Engineer: The target is prefoldin subunit beta from an Archaeoglobi archaeon: MAARELSPELQHRLQQLQQIYNQLQALISQKTQIELMLRETENALRELEKLGDDAEVYKNLGSIMLRVEKKKLEDELREKKEDLEVRVKTLERQEKKLQERYRTLEEQIRSSMGLGAPSGG

The starting nanobody, numbered sequentially along its chain, is: EVQLVESGGGQVETGGSLRLSCQASGSVSSIVMTAWFRQRPGKEREFVATIFPATGATTYGSSVKGRFTISRDNAKSTVYLQMNSLKPEDTAVYYCYANYNGNESWGQGTQVTVSS

This is the structural model for those sequences.
């Protein structure tokens, strides 16, 4: 009973739609990770600002923690924050573009289905 | 791979209602589009309705628009076709269709008969 297939053109557009959706999901995942890093950086800066200049502070490198100068750590974290903010903004712009492409292609496919008989494709 | 099983067909009087179900199994997360088609006696298979699971967007064939509603239950991997105000010309075998990863699956079909 499954001998009749949709037109090759429609199937190609559905494959394109799948590809855009996969790209969008990967980008949303990347944006979420960068946003978490940004929030952690902001929290660290807020806590460092509460400490005195002579406070012992440590930088976490994973398997070790290094004692560092408070002001140097603050400067490093501010630079990291600025970099993360730019990356989030870039990912948001890319996300909007992919969403628009998805909706446009989806509407074209739906239009084609509503107009096309199997012989018209 | 995706397998589709239709149910809910039967005989109903003109003006009546019927609800078809299409349960998907297998690689259901890969489905980009689900649709219903029908084949009326002596005619080619024709488009009835479609739904895109990512957005919930739907489209209907002109002969059923306003009378039929396609919907989806994500938790059950099931797509429904609510058919209201049925007419004798709706008598057909109704097929569920899915497109996934560049592949297609069709169900075996369920008979709907609308009597005068």
């Amino acid at each position: 009973m499954a001998a009749r297939e949709l037109s090759p053109e429609l199937q190609h557009r559905l494959q394109q739609l799948q590809q855009i959706y996969n790209q969008l999901q990967a980008l949303i995942s990347q944006k979420t990770q960068i946003e978490l890093m940004l929030r952690e950086t902001e929290n660290a800066l807020r806590e460092l600002e509460k400490l005195g200049d002579d406070a012992e502070v440590y930088k976490n490198l994973g398997s070790i923690m290094l004692r560092v100068e408070k002001k140097k750590l603050e400067d490093e974290l501010r630079e990291k924050k600025e970099d993360l903010e730019v990356r989030v903004k870039t990912l948001e712009r890319q996300e909007k573009k992919l969403q628009e492409r998805y909706r446009t292609l989806e509407e074209q496919i739906r239009s084609s289905m509503g107009l096309g008989a199997p012989s018209g494709g | 791979e995706v397998q589709l099983v239709e149910s809910g067909g039967g005989q109903v009087e003109t003006g009546g209602s019927l609800r078809l179900s299409c349960q998907a199994s297998g690689s259901v997360s890969s489905i980009v589009m689900t649709a219903w088609f029908r084949q009326r006696p002596g005619k080619e298979r024709e488009f009835v309705a479609t739904i895109f699971p990512a957005t919930g967007a739907t489209t209907y064939g002109s002969s059923v628009k306003g009378r039929f509603t396609i919907s989806r239950d994500n938790a059950k991997s099931t797509v429904y076709l609510q058919m209201n105000s049925l007419k004798p010309e709706d008598t057909a075998v109704y097929y569920c269709y899915a497109n996934y990863n560049g592949n297609e699956s069709w169900g075996q079909g369920t008979q709907v008969t609308v009597s005068s």

Analyst: All structures and binding effects here come from a prediction model, not from laboratory measurement.

Engineer: The first candidate is F52W in the binder's CDR2, where F52 sits against target L17, E106, I109 and R110. Does it outperform the starting design, our baseline, at binding?

Analyst: No, it is predicted to underperform badly, so F52 stays. The model cannot place this binder reliably. The larger indole ring may not fit the space between helices that phenylalanine occupies.

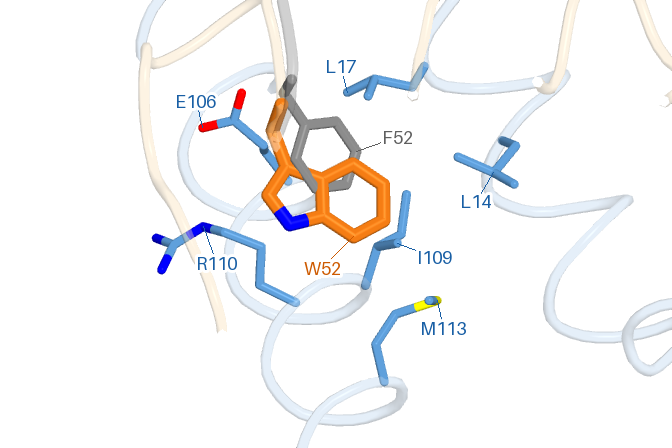
F52W laid onto the earlier pose, with the old side chain gray, the new one orange and target residues, including L17, I109 and R110, blue. In every panel, a dashed line is a polar contact in that particular model; the text goes by what most predictions agree on, which may be fewer bonds.

Engineer: In CDR2, T55 touches target Y102 and hydrogen-bonds to E106, while binder A57 rests on target R110. Would T55H with A57V tighten or loosen the grip?

Analyst: Loosen it greatly, by prediction, and both are discarded. No dependable pose emerges. Added bulk could crowd the helix, or histidine could break threonine's hydrogen bond, but the two changes can't be separated.

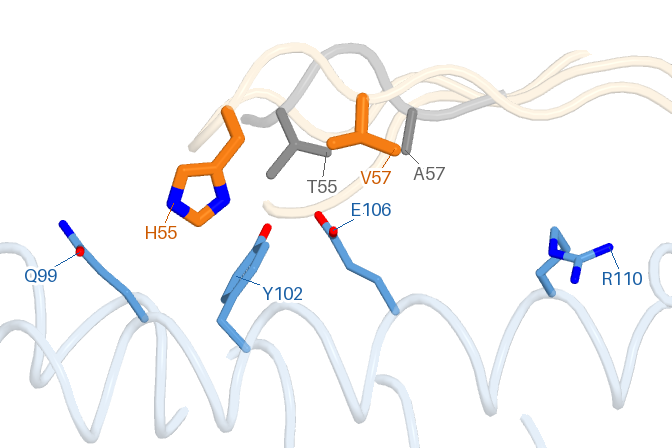
T55H and A57V beside target Q99, Y102, E106 and R110.

Engineer: S30 in CDR1 only grazes target Q18. Is the binder improved by S30T?

Analyst: It appears not; predicted binding is about the same, so S30 stays. Threonine also just brushes Q18, suggesting its extra methyl has little to rest on. Binder V32 loses target L14, and binder E104 loses target E5 and L6, at no evident cost.

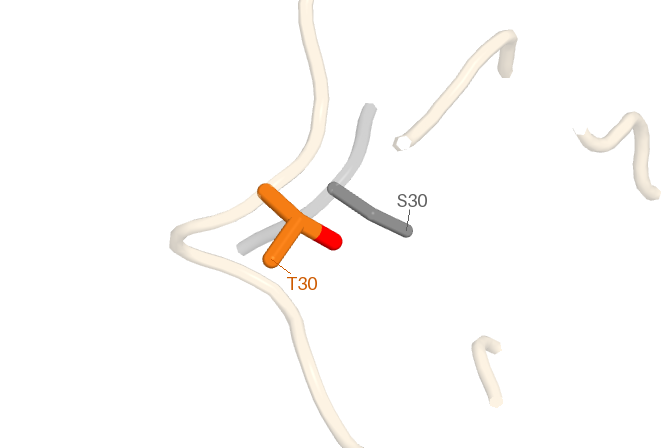
S30T, with no target residue near enough to draw.

Engineer: A35 in CDR1 lightly touches target M113, as N101 in CDR3 does target Q18. What's the effect of A35V with N101L on binding?

Analyst: Negative, the model predicts, and neither is kept. The binder's placement is too uncertain for contacts to explain why.

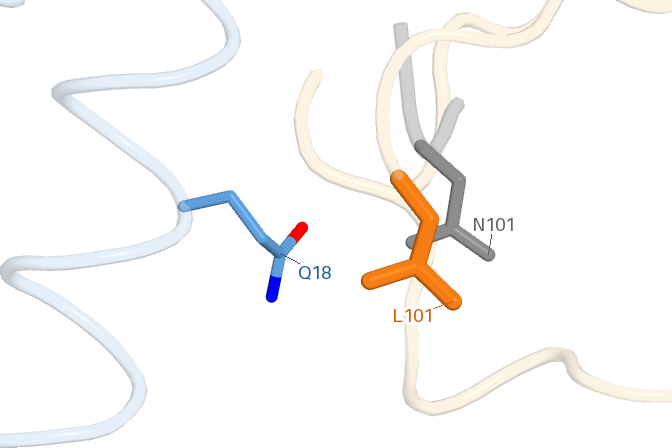
N101L near target Q18.

Engineer: G102 in CDR3 makes slight contact with target Q15. Does G102H outperform the baseline?

Analyst: No, it is expected to bind worse, so glycine stays. There is no trustworthy pose to inspect. The loop may need glycine's backbone freedom, or lack room for a ring.

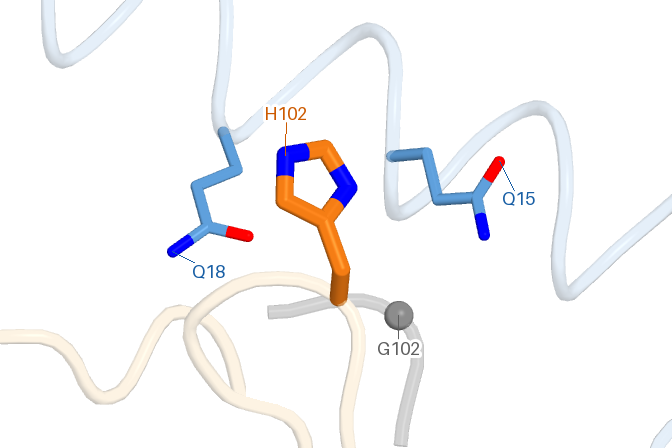
G102H near target Q15 and Q18.

Engineer: A54 in CDR2 lies against target Y21. Would A54Y tighten or loosen the grip?

Analyst: Tighten it, in the prediction, and this becomes the baseline. Tyrosine keeps target Y21 and also reaches L24 and Y102. Its ring probably helps by covering nonpolar surface across two helices. Binder V32 loses target L14, and binder E104 loses target E5 and L6, but the gain apparently outweighs that.

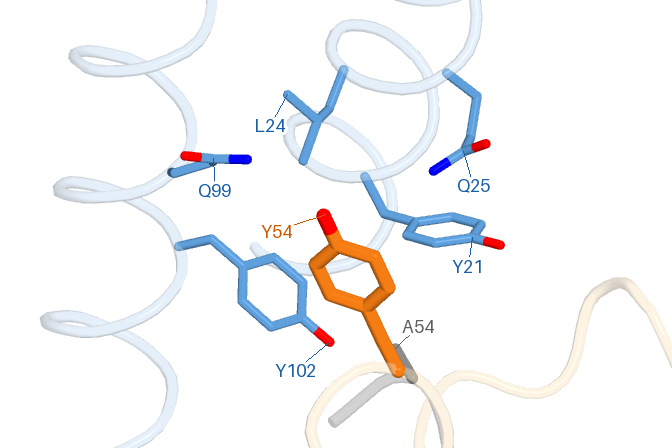
A54Y among target Y21, L24, Q99 and Y102.

Engineer: In CDR3, the backbone of N101 now hydrogen-bonds to target Q18, and binder E104 bonds to target Q11. Is the binder improved by N101L with E104N?

Analyst: It appears not; computed binding hardly moves, and the baseline stands. L101 keeps the backbone bond, which needs no particular side chain, while N104 only skims target L6. Leucine being tolerated here hints that A35V was the trouble in the earlier pair, though no candidate isolates it.

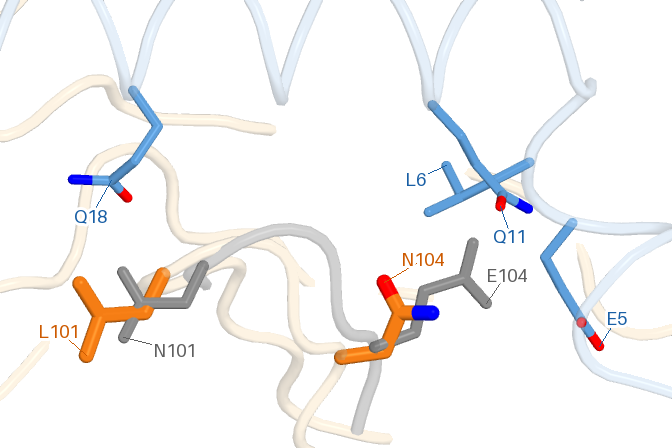
E104N and N101L with target E5, L6, Q11 and Q18.

Engineer: Y97 in CDR3 leans on target L6. What does Y97D do to binding?

Analyst: The predicted effect is negative, so Y97 stays. Aspartate finds no stable partner, and binder V32, M33 and T59 lose target L17, M113 and R110 respectively, although V32 picks up target Y21. A short, charged group is probably a poor substitute for a ring beside leucine.

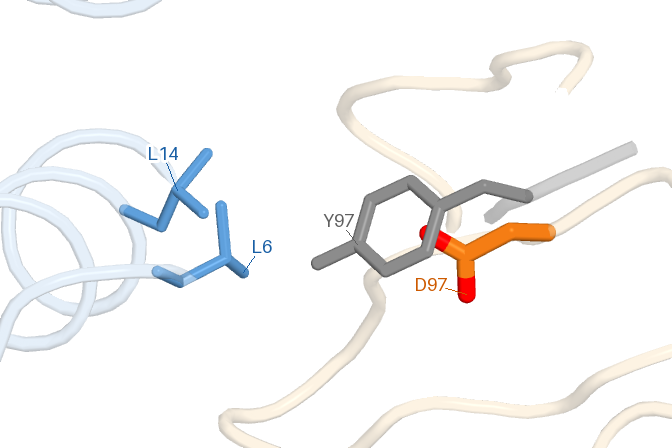
Y97D near target L6 and L14.

Engineer: N99 in CDR3 contacts target L14. Does N99Y outperform the baseline?

Analyst: Yes, it is predicted to bind better, and it joins Y54 in the baseline. Y99 lies against target L14 and Q15 and hydrogen-bonds to the backbone of Q11. Meanwhile binder V32 trades target L17 for Y21. Tyrosine likely suits this spot because its ring covers more of the helix while its hydroxyl reaches a polar partner.

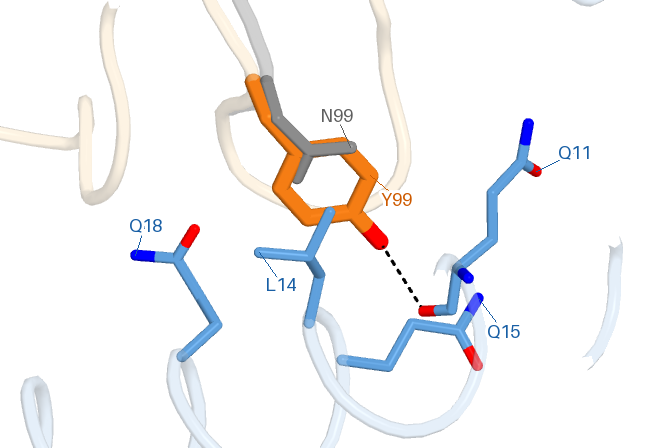
N99Y against target Q11, L14, Q15 and Q18.

Engineer: Binder Y54 touches target Y21, L24 and Y102, and now hydrogen-bonds to Q99. Also in CDR2, T58 scarcely meets target R110. Would Y54D with T58S tighten or loosen the grip?

Analyst: Loosen it, according to the model, so both are dropped. D54 retains only target Y21, while S58 remains marginal. Binder V32 regains target L17 and binder Y99 adds a bond to target Q15's backbone, without making up the difference. The missing ring is the likelier cause, though the pairing leaves that unproven.

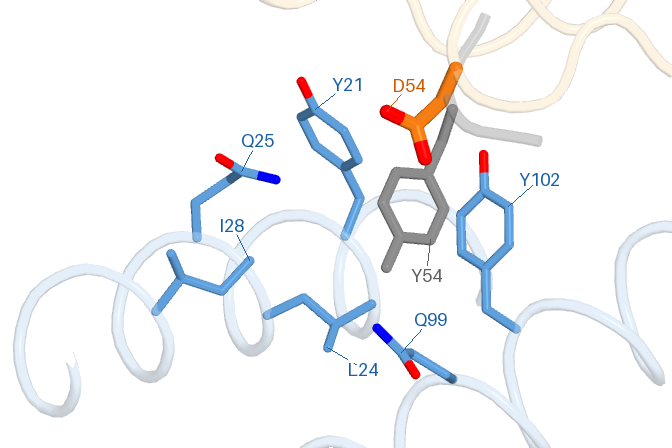
Y54D among target Y21, L24, Q99 and Y102.

Engineer: V32 in CDR1 rests on target Q18 and Y21, and binder N101 bonds to that same Q18 through its backbone. Is the binder improved by V32Q with N101Q?

Analyst: It appears not; predicted binding worsens, and neither carries forward. Both glutamines keep the old contacts, and Q101 also presses against target Q18. Binder S30 loses its backbone bond to Q18, while binder Y99 gains a bond to target Q15's backbone. The contacts give no clear explanation, but partly burying a polar amide at position 32 could be costly.

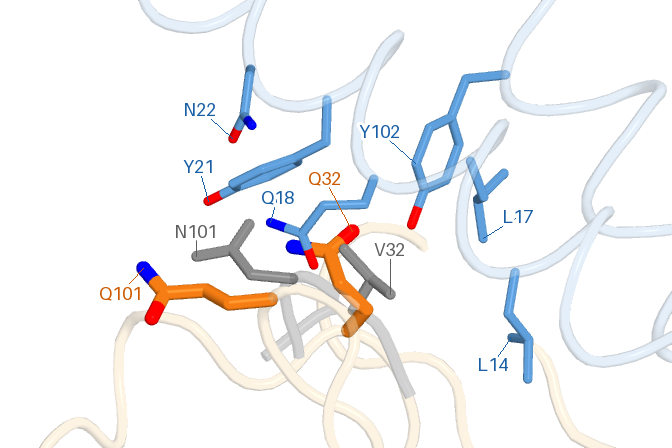
V32Q and N101Q with target L14, L17, Q18, Y21 and N22.

Engineer: Binder F52 still contacts target L17, E106, I109 and R110, and binder Y54 has target Y21, L24, Y102 and the Q99 bond. What's the effect of F52M with Y54F?

Analyst: Negative, as modelled, so the baseline holds. M52 loses target L17 and I109, and F54 keeps the ring contacts but cannot bond to Q99. The pose shifts: target M113 meets binder F37 instead of T50, and binder T59 gains a bond to target R110. Methionine may fill the hydrophobic space less well than phenylalanine, but the lost hydroxyl could also contribute.

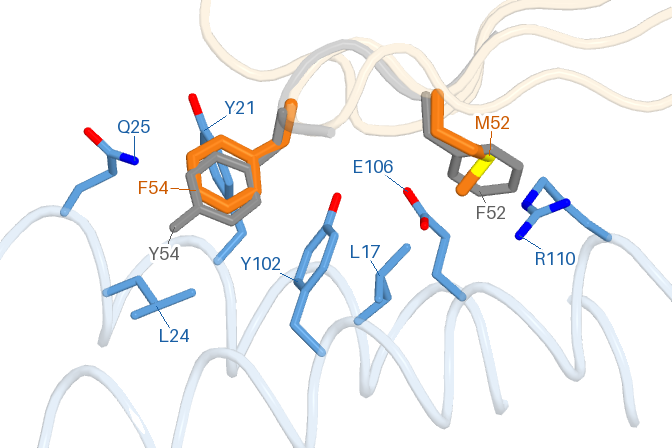
Y54F and F52M with target L17, Y21, L24, Y102, E106 and R110.

Engineer: T59 in CDR2 sits against target R110. Does T59S outperform the baseline?

Analyst: No, they are predicted to perform alike, and T59 stays. Serine keeps the contact and adds a hydrogen bond to R110's backbone. Threonine's methyl seems dispensable, and an extra bond need not help, perhaps because it merely replaces one to water.

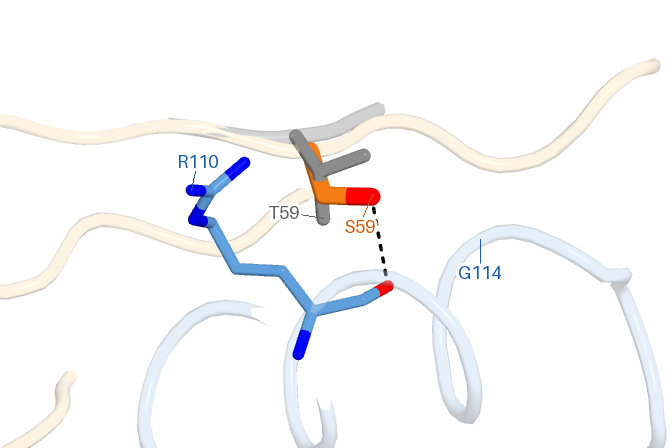
T59S beside target R110 and G114.

Engineer: Binder T55 touches target Y102 and bonds to E106. Binder Y99 covers target L14 and Q15 and bonds to Q11's backbone. Would T55N with Y99S tighten or loosen the grip?

Analyst: Loosen it sharply, the prediction says, and both are rejected. N55 barely reaches its former partners, and S99 keeps only target L14. Both hydrogen bonds vanish, though binder V32 regains target L17. Weakening CDR2 and CDR3 together may explain the size of the drop, with each change's share unknown.

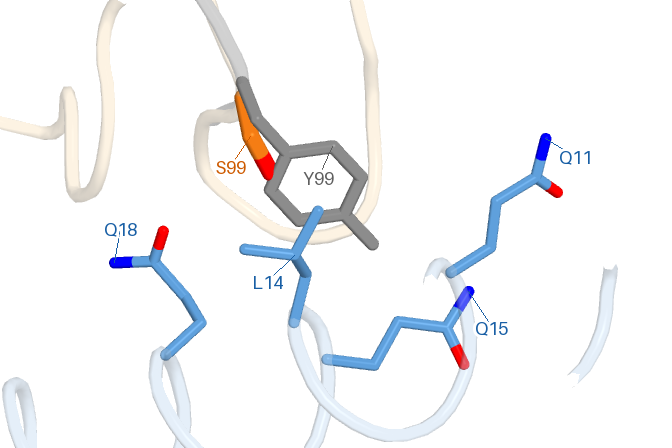
Y99S near target Q11, L14, Q15 and Q18.

Engineer: Binder S30 bonds through its backbone to target Q18, and binder Y54 spans target Y21, L24, Q99 and Y102. Is the binder improved by S30G with Y54A?

Analyst: It appears not; modelled binding worsens, so neither is adopted. G30 preserves the backbone bond. A54 still touches target Y21 and Y102 but loses L24 and Q99. That agrees with the earlier gain from tyrosine alone, although glycine might also make CDR1 floppier.

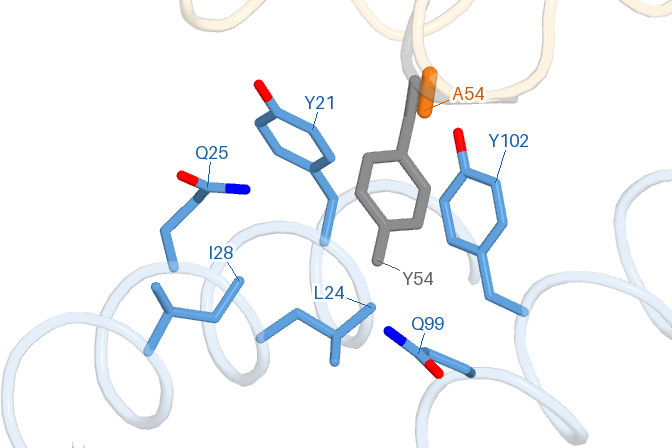
Y54A among target Y21, L24, Q99 and Y102.

Engineer: V32 in CDR1 contacts target Q18 and Y21, while Y100 in CDR3 only brushes that Q18. What's the effect of V32I with Y100N?

Analyst: Positive, by prediction, and both enter the baseline. I32 keeps target Q18 and Y21 and adds L14 and L17, while N100 stays peripheral. Binder N101 gains a hydrogen bond to target N22, and binder E104 regains target E5 and the bond to L6's backbone. Binder Y54 loses its bond to target Q99. Isoleucine's extra carbon plausibly spans a patch that valine covers only in part, but Y100N may help by reshaping CDR3.

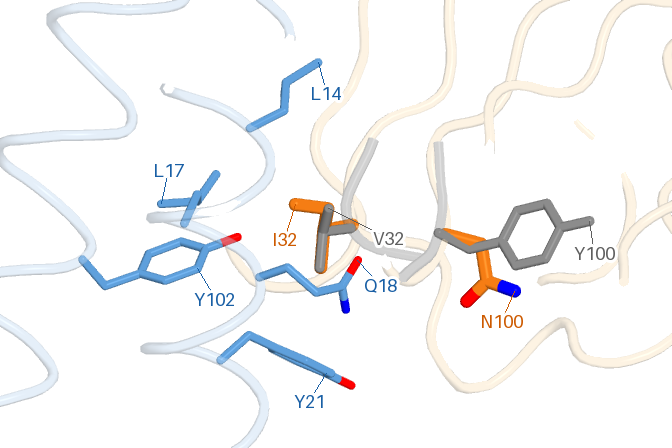
V32I and Y100N with target L14, L17, Q18 and Y21.

Engineer: Which design is best overall?

Analyst: The one carrying V32I, A54Y, N99Y and Y100N. It is predicted to bind far better than the start, with moderate confidence in its interface. Its sequence is: EVQLVESGGGQVETGGSLRLSCQASGSVSSIIMTAWFRQRPGKEREFVATIFPYTGATTYGSSVKGRFTISRDNAKSTVYLQMNSLKPEDTAVYYCYAYNNGNESWGQGTQVTVSS

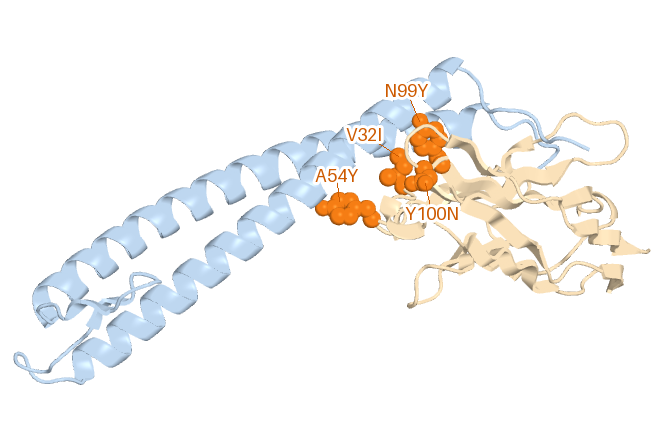
The whole final complex, with the target pale blue, the binder pale orange and side chains that differ from the start as orange spheres.

Engineer: What does this target want from a binder?

Analyst: The predictions favor broad, well-fitted cover of its helices. The clearest evidence is for tyrosine at binder position 54, against target Y21, L24 and Y102, and at binder position 99, against target L14 and Q15. Each helps as a single change. A branched hydrophobic residue at binder position 32 also looks suitable, though isoleucine's gain comes together with Y100N.

They also favor keeping binder F52 against target L17 and I109, binder Y97 on target L6, and glycine at binder position 102. Binder T55, with its bond to target E106, is probably worth keeping, since both pairs that replace it fare far worse. Binder positions 30 and 59 accept serine or threonine.

The things to avoid are tryptophan at binder position 52, aspartate at 97 and, judging from paired changes, small residues at 54 or 99, a polar residue at 32 and extra bulk at 55 and 57. A larger side chain seems to pay only where it has room and more target surface to cover.